Scientist: The target is FocB, a helix-turn-helix protein.
FocB sequence: MAPQARCKLPPELGGLMRRDMETVIYQSNLGREDAKIAQLYFVDKLPQVDVATELYLGRATVQRRLPDIMARMKETSSKLYS
Starting antibody Fv, heavy chain (HC) and light chain (LC), each numbered sequentially: VH: QVQLVQSGAEVKKPGSSVKVSCKASGGTSKKSRISWVRQAPGQGLEWMGWIFTSSGLTNYAQKFQGRVIITADESSNTAYMELNSLKSEDTAVYYCAKKEYPKSDDDDDSSLSRSIIWGQGTMVTVSS VL: DIVLTQTPLSLPVSLGDQASISCRSSQSVQNDDGETFFHWYLQKPGQSPKLLIYKVSNRASGVPDRFSGSGSGTDFTLKISRVEAEDLGVYFCSQRSRDGQQTFGAGTKLELK

Predicted starting complex, target first:
């Protein structure tokens, strides 16, 4: 148990510099809308509710899509930087 | 307190370009959305586009697509709006507006974090 | 292109009056997820616009509760329960729909009789 390790991102993404994060997003081959979600969430660091508002999506849609986006980005980061 | 200070008034000839700056001051470099809105004399408001300053993600009004370029320099807390191929109809006051966001999902949802702060406006006059 | 039509364009009042401003959109401004990004702004003479109401009915920070917004579909209303001198100016409705395109109404000037 890691009771006080408060990483908001998985380890594969948590230490990336902005340019590396942007590279991971680009190399993940996300669809256009998912790429915008990723840019606002991982680079601009908006809360999910604000990502939804700014992209004219429902909050539930963003909540549903982020796990899949993150899973693809974790795979990409591992290939590029592990 | 965050303030937005815009560059000074400009007089331009038709066919030229203008680049208006919008600098945030007051000691915060929060991640933000910068929007540009113009107002012709005696007329209403017209949205031109926005930029998210860290990612560089932009969205432009369809009317201005191909003529407007919005950029941001995060290190100087300054956004820019460039309008090309100026016409007399482009005579207007140009405003920038900044929306800031909480730092994480765990932050309290504060109205100050989502408030919109406006610049003072920049008069651009396009005349022969 | 979503056109917002405000009525009236000029609204003369006495202080203390109730004021009502209407805005109609040429098509629904509700997105596919049921959210409605419809807003009201106030611009006082010589000033930048200021957000009053966001997402139909939510007051922005510092906006008094005498301001209320309502509506759905294509018909939206801003009400001021008791007009004060600081409320005078031009009110704009605004929307942002699919594709993120924002448009404004032509404005309603709230002015003394």
């Amino acid at each position: 148990m890691a009771p006080q390790a408060r990483c908001k991102l998985p380890p594969e993404l948590g230490g990336l510099m902005r340019r590396d994060m942007e590279t991971v997003i680009y190399q993940s081959n996300l669809g256009r809308e998912d790429a915008k979600i990723a840019q606002l969430y991982f680079v601009d660091k908006l809360p999910q509710v604000d990502v939804a508002t700014e992209l004219y999506l429902g909050r539930a849609t963003v909540q549903r899509r982020l796990p899949d986006i993150m899973a693809r980005m974790k795979e990409t980061s591992s290939k590029l930087y592990s | 307190q965050v303030q937005l200070v815009q560059s000074g008034a400009e007089v331009k000839k038709p066919g030229s370009s203008v680049k208006v700056s919008c600098k945030a001051s007051g000691g915060t470099s929060k991640k933000s959305r910068i929007s540009w809105v113009r107002q012709a004399p005696g007329q209403g408001l017209e949205w031109m586009g926005w930029i998210f300053t860290s990612s560089g993600l932009t969205n432009y009004a369809q009317k201005f697509q191909g003529r407007v370029i919005i950029t941001a320099d995060e290190s100087s807390n300054t956004a820019y709006m460039e309008l090309n191929s100026l016409k007399s109809e482009d005579t207007a006051v140009y405003y920038c507006a900044k929306k800031e966001y909480p730092k994480s999902d765990d932050d309290d949802d504060s109205s100050l974090s989502r408030s919109i702060i406006w610049g003072q406006g920049t008069m651009v006059t396009v005349s022969s | 292109d979503i056109v917002l039509t405000q009525t009236p364009l000029s609204l003369p009042v006495s202080l203390g009056d109730q004021a009502s401003i209407s805005c109609r959109s040429s098509q629904s401004v509700q997105n596919d997820d049921g959210e409605t990004f419809f807003h009201w702004y106030l611009q006082k003479p010589g000033q930048s616009p200021k957000l009053l109401i966001y997402k139909v009915s939510n007051r922005a920070s510092g906006v008094p509760d005498r301001f209320s917004g309502s509506g759905s579909g294509t018909d939206f209303t801003l009400k001021i329960s008791r007009v004060e001198a600081e409320d005078l100016g031009v009110y704009f409705c605004s929307q942002r729909s699919r594709d993120g395109q924002q448009t404004f109404g032509a404005g309603t000037k709230l002015e003394l009789k």
The structures and the binding outcomes alike are computed, not measured, so every effect discussed here is a prediction. The first variant carries two HC mutations, threonine 53 to alanine and aspartate 107 to serine. What did the old residues do, and what changes?

Colleague: HC Thr53 lies lightly against FocB Asp44, and HC Asp107 has no steady contact. The variant is predicted to bind more tightly, so both mutations are kept and it becomes the current lead. Ala53 still sits near Asp44, while Ser107 brushes FocB Pro3, Gln4, Ala5, Arg6 and Pro47. Next door, HC Asp108 gains a backbone-to-backbone hydrogen bond with Gln4 and packs against Ala5 and Arg6. Perhaps one less negative charge in a run of aspartates lets the loop settle, but the two mutations can't be separated.

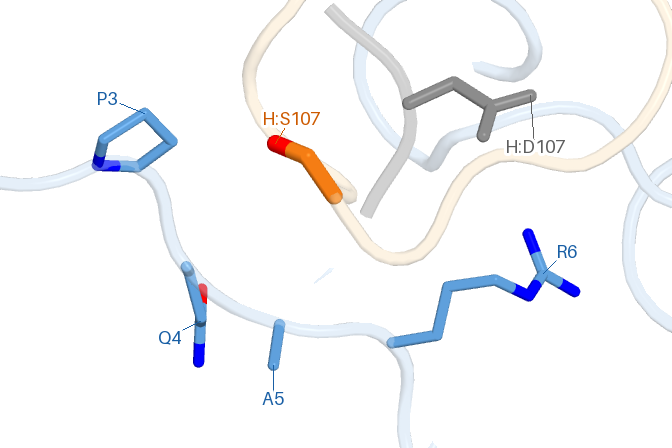
HC aspartate 107 to serine near FocB Pro3, Gln4, Ala5 and Arg6, with the old side chain gray, the new one orange and the target's residues blue. The close-ups each come from a single predicted structure, whose polar contacts are dashed; a bond that most other predictions lack is treated as absent in the text.

Scientist: Next, HC serine 111 to threonine with LC phenylalanine 37 to tyrosine. In the current lead, Ser111 hydrogen-bonds to FocB Asp50, and Phe37 packs against FocB Thr53 and Tyr56.

Colleague: By the model, this variant is much less likely to bind, and the lead stands. Its predicted pose is too uncertain to read new contacts from. Tyrosine puts a polar hydroxyl on a ring that was making nonpolar contact, and threonine adds bulk; either could be the problem.

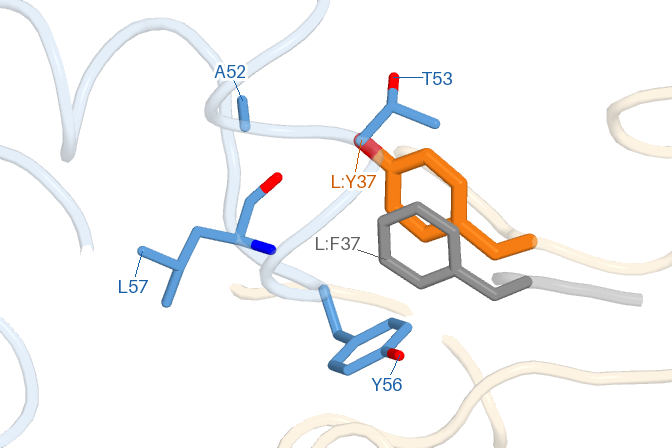
LC phenylalanine 37 to tyrosine, shown with FocB Ala52, Thr53, Tyr56 and Leu57.

Scientist: What about HC serine 55 to aspartate plus LC asparagine 31 to glutamine?

Colleague: HC Ser55 packs on FocB Val43 and hydrogen-bonds to Asp44 through both its backbone and its side chain. LC Asn31 hydrogen-bonds to the backbone of FocB Tyr56. The pair is expected to hurt binding, so neither mutation is kept. The model doesn't settle on a trustworthy pose, but an aspartate placed beside Asp44 probably suffers from like-charge repulsion. What the glutamine contributes is unknown.

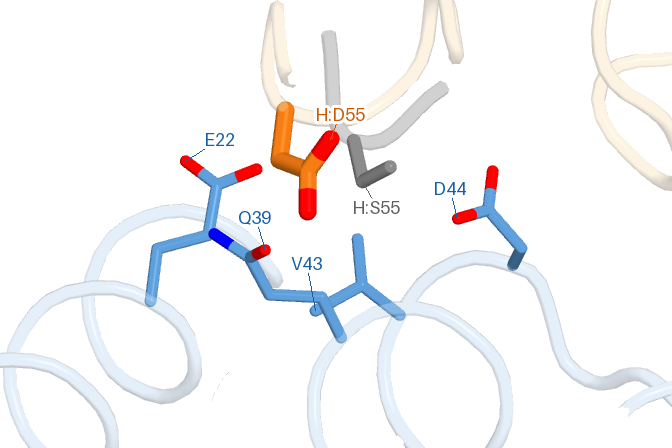
HC serine 55 to aspartate, shown with FocB Glu22, Gln39, Val43 and Asp44.

Scientist: Now three mutations: HC serine 55 to proline, HC tyrosine 101 to lysine and LC phenylalanine 37 to tryptophan. Ser55 and Phe37 have the contacts already described. Tyr101 packs on FocB Leu46, Asp50 and Glu54, and hydrogen-bonds to Glu54.

Colleague: That combination is predicted to bind far more weakly, and the lead doesn't change. Again there is no dependable pose. Lysine could attract the nearby acids, but it gives up the aromatic surface that rests on Leu46, and proline gives up serine's hydroxyl. The model doesn't say which mutation costs most.

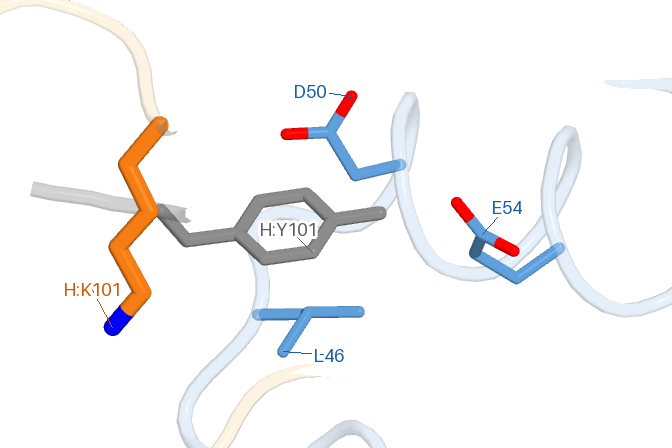
HC tyrosine 101 to lysine, shown with FocB Leu46, Asp50 and Glu54.

Scientist: Position 101 again, this time tyrosine to phenylalanine, with HC proline 102 to lysine and LC arginine 98 to proline. Neither Pro102 nor Arg98 has a steady contact.

Colleague: This one is computed to be favorable, and all three mutations carry forward in the new current lead. Phe101 keeps the packing on Leu46, Asp50 and Glu54 without the hydrogen bond. LC Pro98 grazes FocB Tyr56, and Lys102 still touches nothing steadily. HC Lys31 loses its contacts with FocB Lys45, so the contact changes don't really explain the gain. They do suggest that the ring matters more than the hydroxyl.

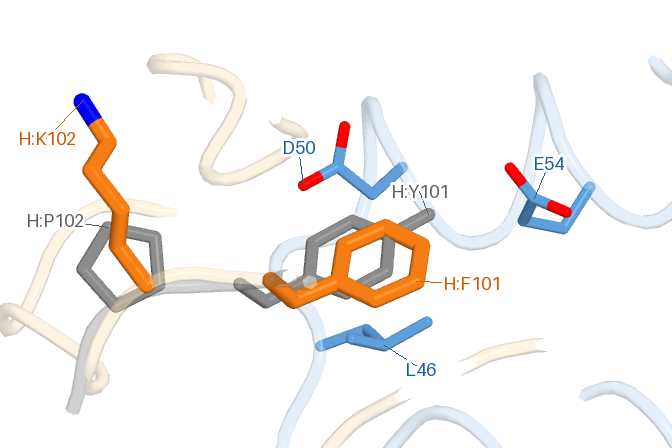
HC tyrosine 101 to phenylalanine and proline 102 to lysine, shown with FocB Leu46, Asp50 and Glu54.

Scientist: Then HC serine 54 to asparagine and serine 55 to arginine. Ser54 makes a backbone hydrogen bond to FocB Arg18 and a side-chain one to Asp44; Ser55 holds Val43 and Asp44 as before.

Colleague: Together they are predicted to be very harmful, and both are dropped. The new contacts can't be read with confidence. Arginine's charge should suit Asp44, so size is the likelier trouble: both replacements are bulkier than serine.

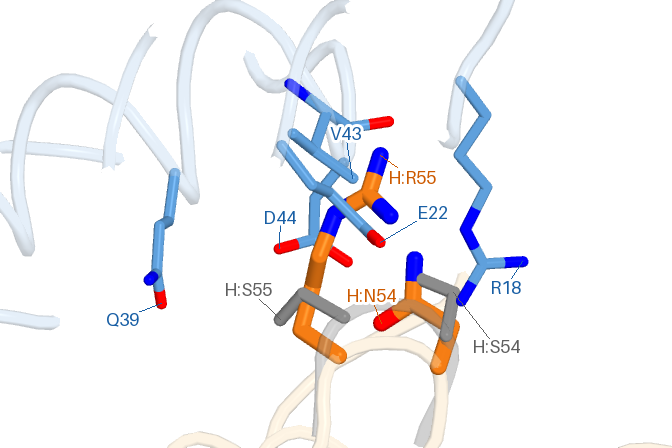
HC serine 54 to asparagine and serine 55 to arginine, shown with FocB Arg18, Glu22, Gln39, Val43 and Asp44.

Scientist: How does HC lysine 31 to tryptophan fare alongside LC phenylalanine 37 to leucine? Lys31 only skims FocB Asp44 and Lys45, while Phe37 packs on Thr53 and Tyr56.

Colleague: Binding is predicted to be much weaker, so the lead is unchanged. Trp31 makes only light contact with Asp44 and Leu46. Leu37 still packs on Tyr56 and adds a backbone hydrogen bond to it, but loses Thr53. Elsewhere, HC Arg33, Ser55 and Leu57 each lose some packing. One plausible factor is that leucine has no aromatic ring to set against Tyr56.

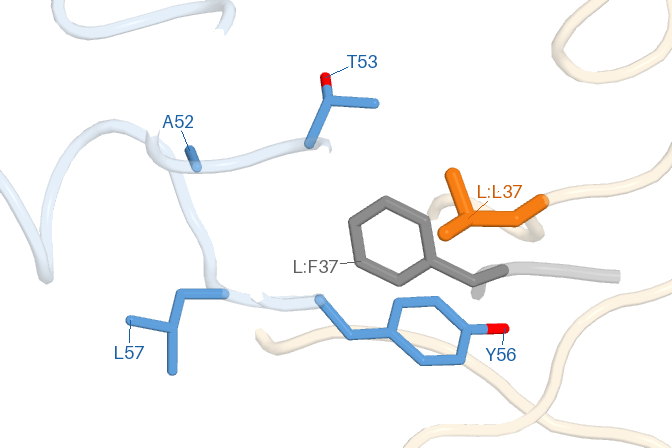
LC phenylalanine 37 to leucine, shown with FocB Ala52, Thr53, Tyr56 and Leu57.

Scientist: A four-mutation variant: HC serine 54 to arginine, HC aspartate 109 to proline, HC serine 111 to threonine and LC arginine 96 to glutamate.

Colleague: Ser54 and Ser111 have the contacts given earlier. HC Asp109 packs on FocB Pro3, hydrogen-bonds to the backbone of Gln4 and forms a salt bridge with Arg59. LC Arg96 packs on and hydrogen-bonds to Tyr56. The model expects the set to hurt badly, and none of it is kept. No reliable pose emerges, though Arg54 would bring a positive charge close to FocB Arg18, and Pro109 can't form the salt bridge. The blame can't be divided.

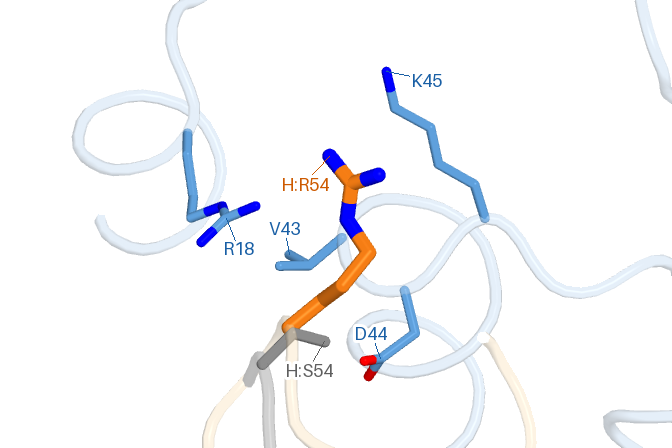
HC serine 54 to arginine, shown with FocB Arg18, Val43, Asp44 and Lys45.

Scientist: And two hydrophobic replacements, HC serine 107 to isoleucine and serine 111 to methionine? Ser107 has its light contacts around Pro3 to Arg6 and Pro47, and Ser111 its hydrogen bond to Asp50.

Colleague: The variant is far less likely to bind, by the model, and the lead holds. Ile107 just reaches Gln4 and Val49, and Met111 has no steady contact. Backbone hydrogen bonds from HC Asp106 to Arg6 and from Asp108 to Gln4 disappear. Methionine's nonpolar side chain can't replace serine's hydrogen bond to Asp50, which probably accounts for part of the loss.

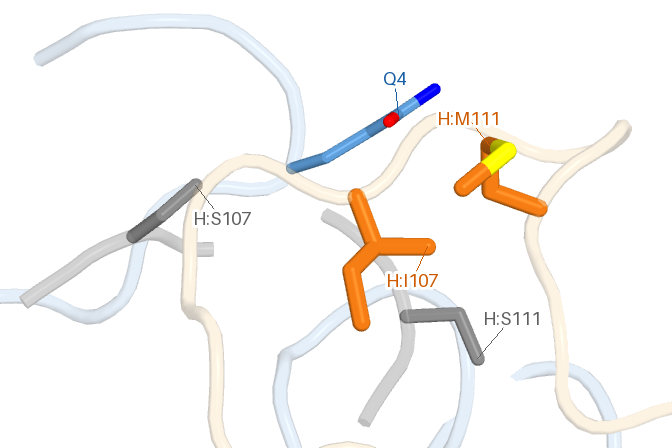
HC serine 107 to isoleucine and serine 111 to methionine, shown with FocB Gln4.

Scientist: Next come HC arginine 33 to tryptophan, HC aspartate 108 to serine and LC glycine 100 to asparagine.

Colleague: HC Arg33 packs on FocB Glu54 and forms a salt bridge with it. Asp108 is busy too: a salt bridge with Arg6, hydrogen bonds to Tyr41 and Gln48, and backbone pairing with Gln4, Gln48 and Val49. LC Gly100 barely meets Tyr56. The variant is computed to be strongly unfavorable and is set aside. Its pose is uncertain, but tryptophan and serine are both uncharged, so neither can keep the salt bridge of the residue it replaces.

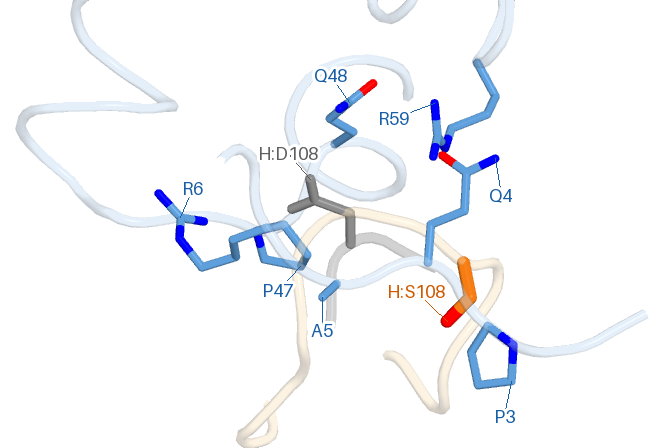
HC aspartate 108 to serine, shown with FocB Pro3, Gln4, Ala5, Arg6, Pro47, Gln48 and Arg59.

Scientist: Suppose HC Asp108, with those same contacts, becomes tryptophan instead, and LC serine 97, which lightly touches Tyr56, becomes isoleucine.

Colleague: A large loss of binding is predicted, and the lead remains. Trp108 does pack on FocB Gln48, Val49, Arg59 and Gln63, while Ile97 touches Tyr56 as lightly as serine did. The broad new surface apparently doesn't make up for the lost charge and hydrogen bonds.

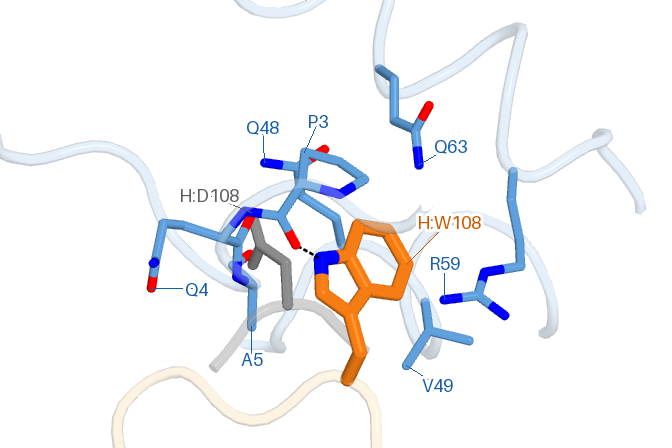
HC aspartate 108 to tryptophan, shown with FocB Pro3, Gln4, Ala5, Gln48, Val49, Arg59 and Gln63.

Scientist: HC aspartate 109 to proline returns, now with HC serine 113 to asparagine. Asp109 still has Pro3, Gln4 and the Arg59 salt bridge; Ser113 is only in light contact with Asp50.

Colleague: This variant is predicted to bind more weakly, so both positions revert. Pro109 merely touches Val49, and Asn113 contacts nothing steadily. The neighboring backbone hydrogen bonds to Arg6 and Gln4 go as well. Losing the acid that pairs with Arg59 is a reasonable explanation, with asparagine's share unresolved.

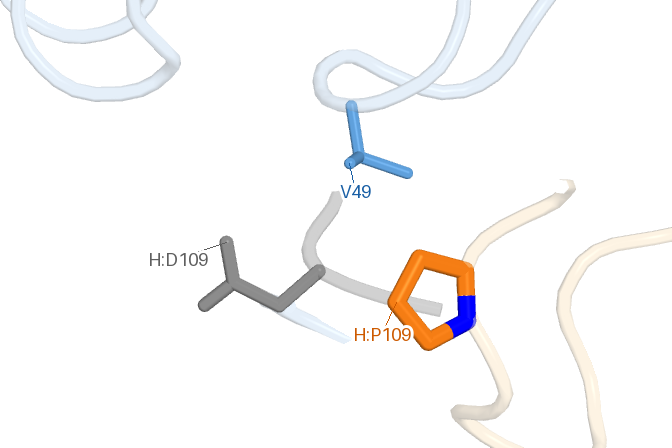
HC aspartate 109 to proline, shown with FocB Val49.

Scientist: Keep serine 113 to asparagine, but pair it with HC aspartate 108 to alanine. The old contacts are as before.

Colleague: It's expected to hurt, and the lead stays put. Ala108 has only faint contact with Val49 and Arg59, and Asn113 again has none that lasts. Lys31 regains Lys45, which evidently isn't enough. Alanine is too small and nonpolar to replace aspartate's salt bridge and side-chain hydrogen bonds.

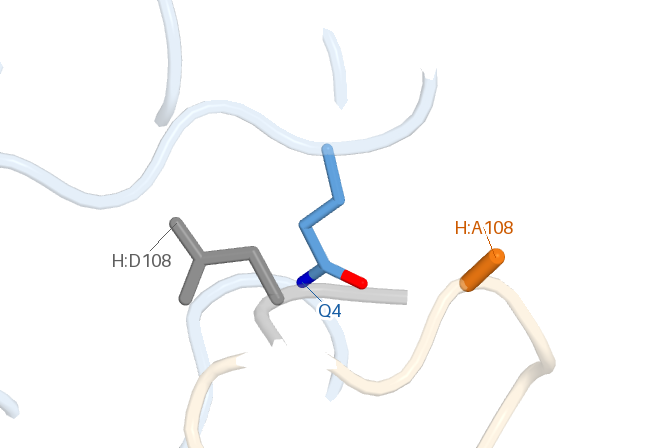
HC aspartate 108 to alanine, shown with FocB Gln4.

Scientist: Four at once: HC lysine 103 to aspartate, serine 104 to arginine and serine 110 to aspartate, with LC aspartate 33 to glutamate.

Colleague: Lys103 has no steady contact, Ser104 hydrogen-bonds to the backbone of FocB Lys45, and Ser110 skims Pro47 and Val49. LC Asp33 contacts Gly58 and Thr61 and forms a salt bridge with Arg64. The variant is predicted to bind more tightly, and all four mutations enter the new current lead. The pose shifts. Arg104 now packs on Leu9, Tyr41 and Lys45 and hydrogen-bonds to the backbone of Tyr41. Asp103 and Asp110 make light contacts, and Glu33 packs on Gly58 and hydrogen-bonds to the backbone of Ala60. Arginine's longer side chain probably helps by covering more of FocB, but no mutation is isolated.

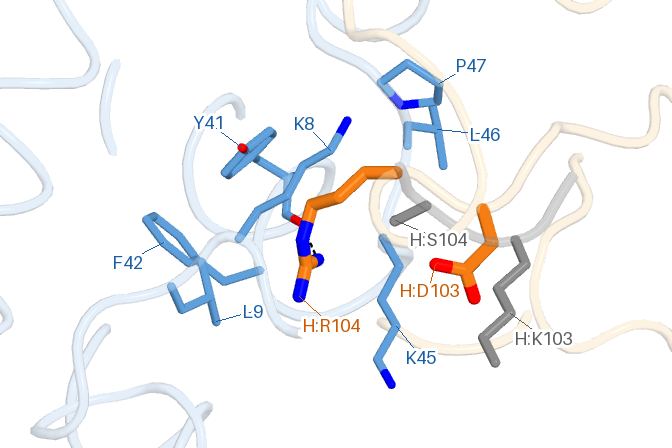
HC lysine 103 to aspartate and serine 104 to arginine, shown with FocB Lys8, Leu9, Tyr41, Phe42, Lys45, Leu46 and Pro47.

Scientist: From that shifted pose, try HC phenylalanine 52 to leucine, aspartate 108 to threonine and aspartate 109 to tyrosine, plus LC serine 97 to asparagine.

Colleague: In this lead, Phe52 packs on FocB Leu40, Asp44 and Glu54. Asp108 now only skims Lys8 and Pro47, while Asp109 has a salt bridge with Lys8 and contacts with Gln48 and Val49. LC Ser97 still grazes Tyr56. The variant is predicted to be severely harmful and isn't adopted. Leu52 has only light contacts, Thr108 has none that is steady, Tyr109 packs on Val49 alone, and Asn97 changes little. A smaller side chain at 52 and a missing charge at 109 both fit the loss.

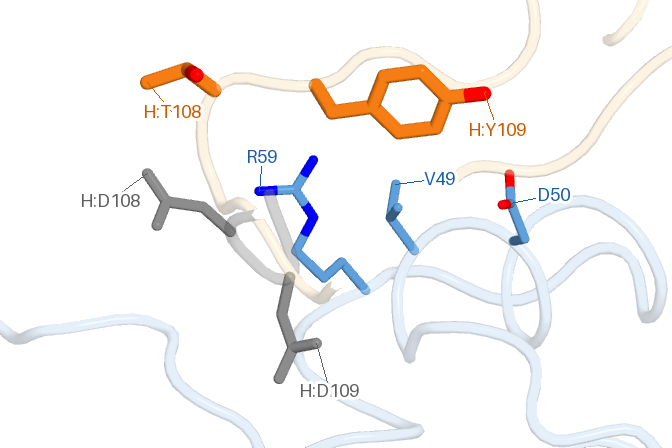
HC aspartate 108 to threonine and aspartate 109 to tyrosine, shown with FocB Val49, Asp50 and Arg59.

Scientist: Two LC mutations now, arginine 96 to leucine and glycine 100 to leucine. Arg96 packs on Tyr56 and hydrogen-bonds to it and to the backbones of Thr53 and Glu54. Gly100 has no steady contact.

Colleague: The pair is predicted to be helpful, and both leucines join the new current lead. Leu96 keeps the packing on Tyr56 but loses the hydrogen bonds, and Leu100 packs on FocB Leu55. HC Phe52 also regains Leu46. The likely reason is extra nonpolar contact, though the two leucines were only modelled together.

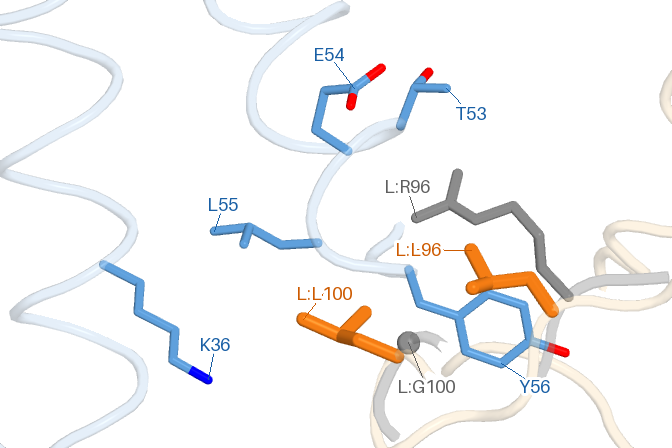
LC arginine 96 to leucine and glycine 100 to leucine, shown with FocB Lys36, Thr53, Glu54, Leu55 and Tyr56.

Scientist: And HC leucine 57 to glutamine with LC phenylalanine 37 to tryptophan? Leu57 packs on FocB Lys36 and Leu40; Phe37 is still on Thr53 and Tyr56.

Colleague: Much weaker binding is predicted, so neither is carried forward. The pose shifts: Gln57 barely reaches Lys36, and HC Phe52 loses Leu40 and Asp44. Trp37 still packs on Thr53 and Tyr56, so the contacts point more toward position 57, where a polar side chain replaces a nonpolar one. That remains an inference.

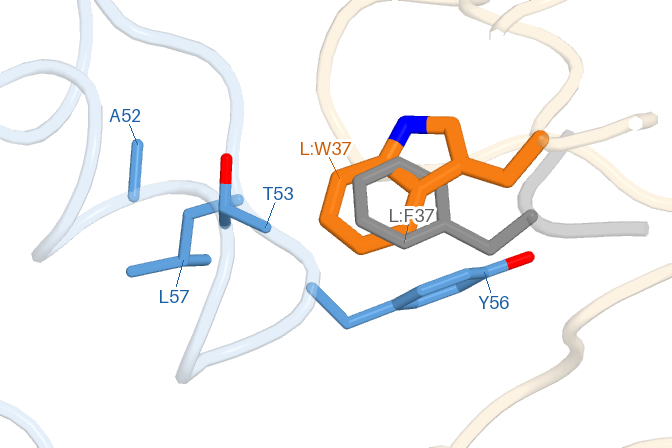
LC phenylalanine 37 to tryptophan, shown with FocB Ala52, Thr53, Tyr56 and Leu57.

Scientist: So which design is the overall best?

Colleague: The lead carrying the two LC leucines, at 96 and 100. It is predicted to bind much more tightly than the starting design.
Best design: VH: QVQLVQSGAEVKKPGSSVKVSCKASGGTSKKSRISWVRQAPGQGLEWMGWIFASSGLTNYAQKFQGRVIITADESSNTAYMELNSLKSEDTAVYYCAKKEFKDRDDSDDDSLSRSIIWGQGTMVTVSS VL: DIVLTQTPLSLPVSLGDQASISCRSSQSVQNDEGETFFHWYLQKPGQSPKLLIYKVSNRASGVPDRFSGSGSGTDFTLKISRVEAEDLGVYFCSQLSPDLQQTFGAGTKLELK

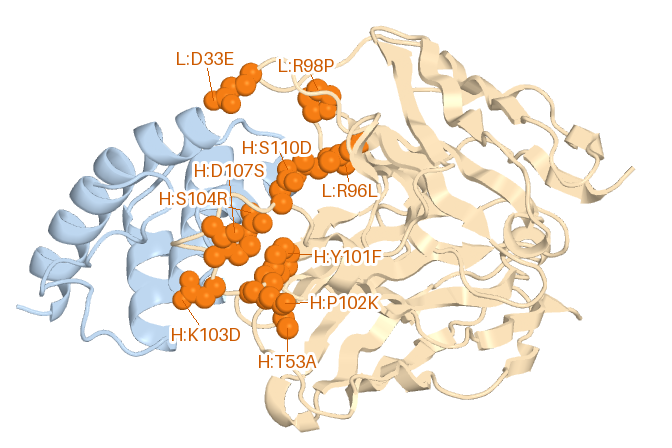
The whole final complex, with FocB pale blue, the binder pale orange and the side chains that differ from the start as orange spheres.

Scientist: What does FocB want from a binder, then?

Colleague: On the HC side, the predictions favor nonpolar side chains over Leu40 and Leu46: phenylalanine at 52, leucine at 57 and an aromatic at 101, where phenylalanine serves without tyrosine's hydroxyl. They favor a positive charge facing Glu54, supplied by Arg33 and Lys99, although Lys99 was never varied. Beside Arg18, Val43 and Asp44, they favor the small serines at 54 and 55. Every larger or charged replacement there came out worse, though always in company.

In the long HC loop, arginine at 104 looks useful, and acids at 108 and 109 are worth keeping: each replacement tried lost ground, even as their contacts moved with the pose. Serine at 111 also looks best left alone.

On the LC side, the predictions favor phenylalanine at 37 against Thr53 and Tyr56, since tyrosine, leucine and tryptophan all appeared in weaker variants. They also favor leucines at 96 and 100, near Tyr56 and Leu55.

What to avoid is a negative charge beside Asp44, a positive one beside Arg18, polar side chains over Leu40, and proline at HC 55 or 109. Most of these mutations were modelled in groups, so each lesson is a lean, not a proof.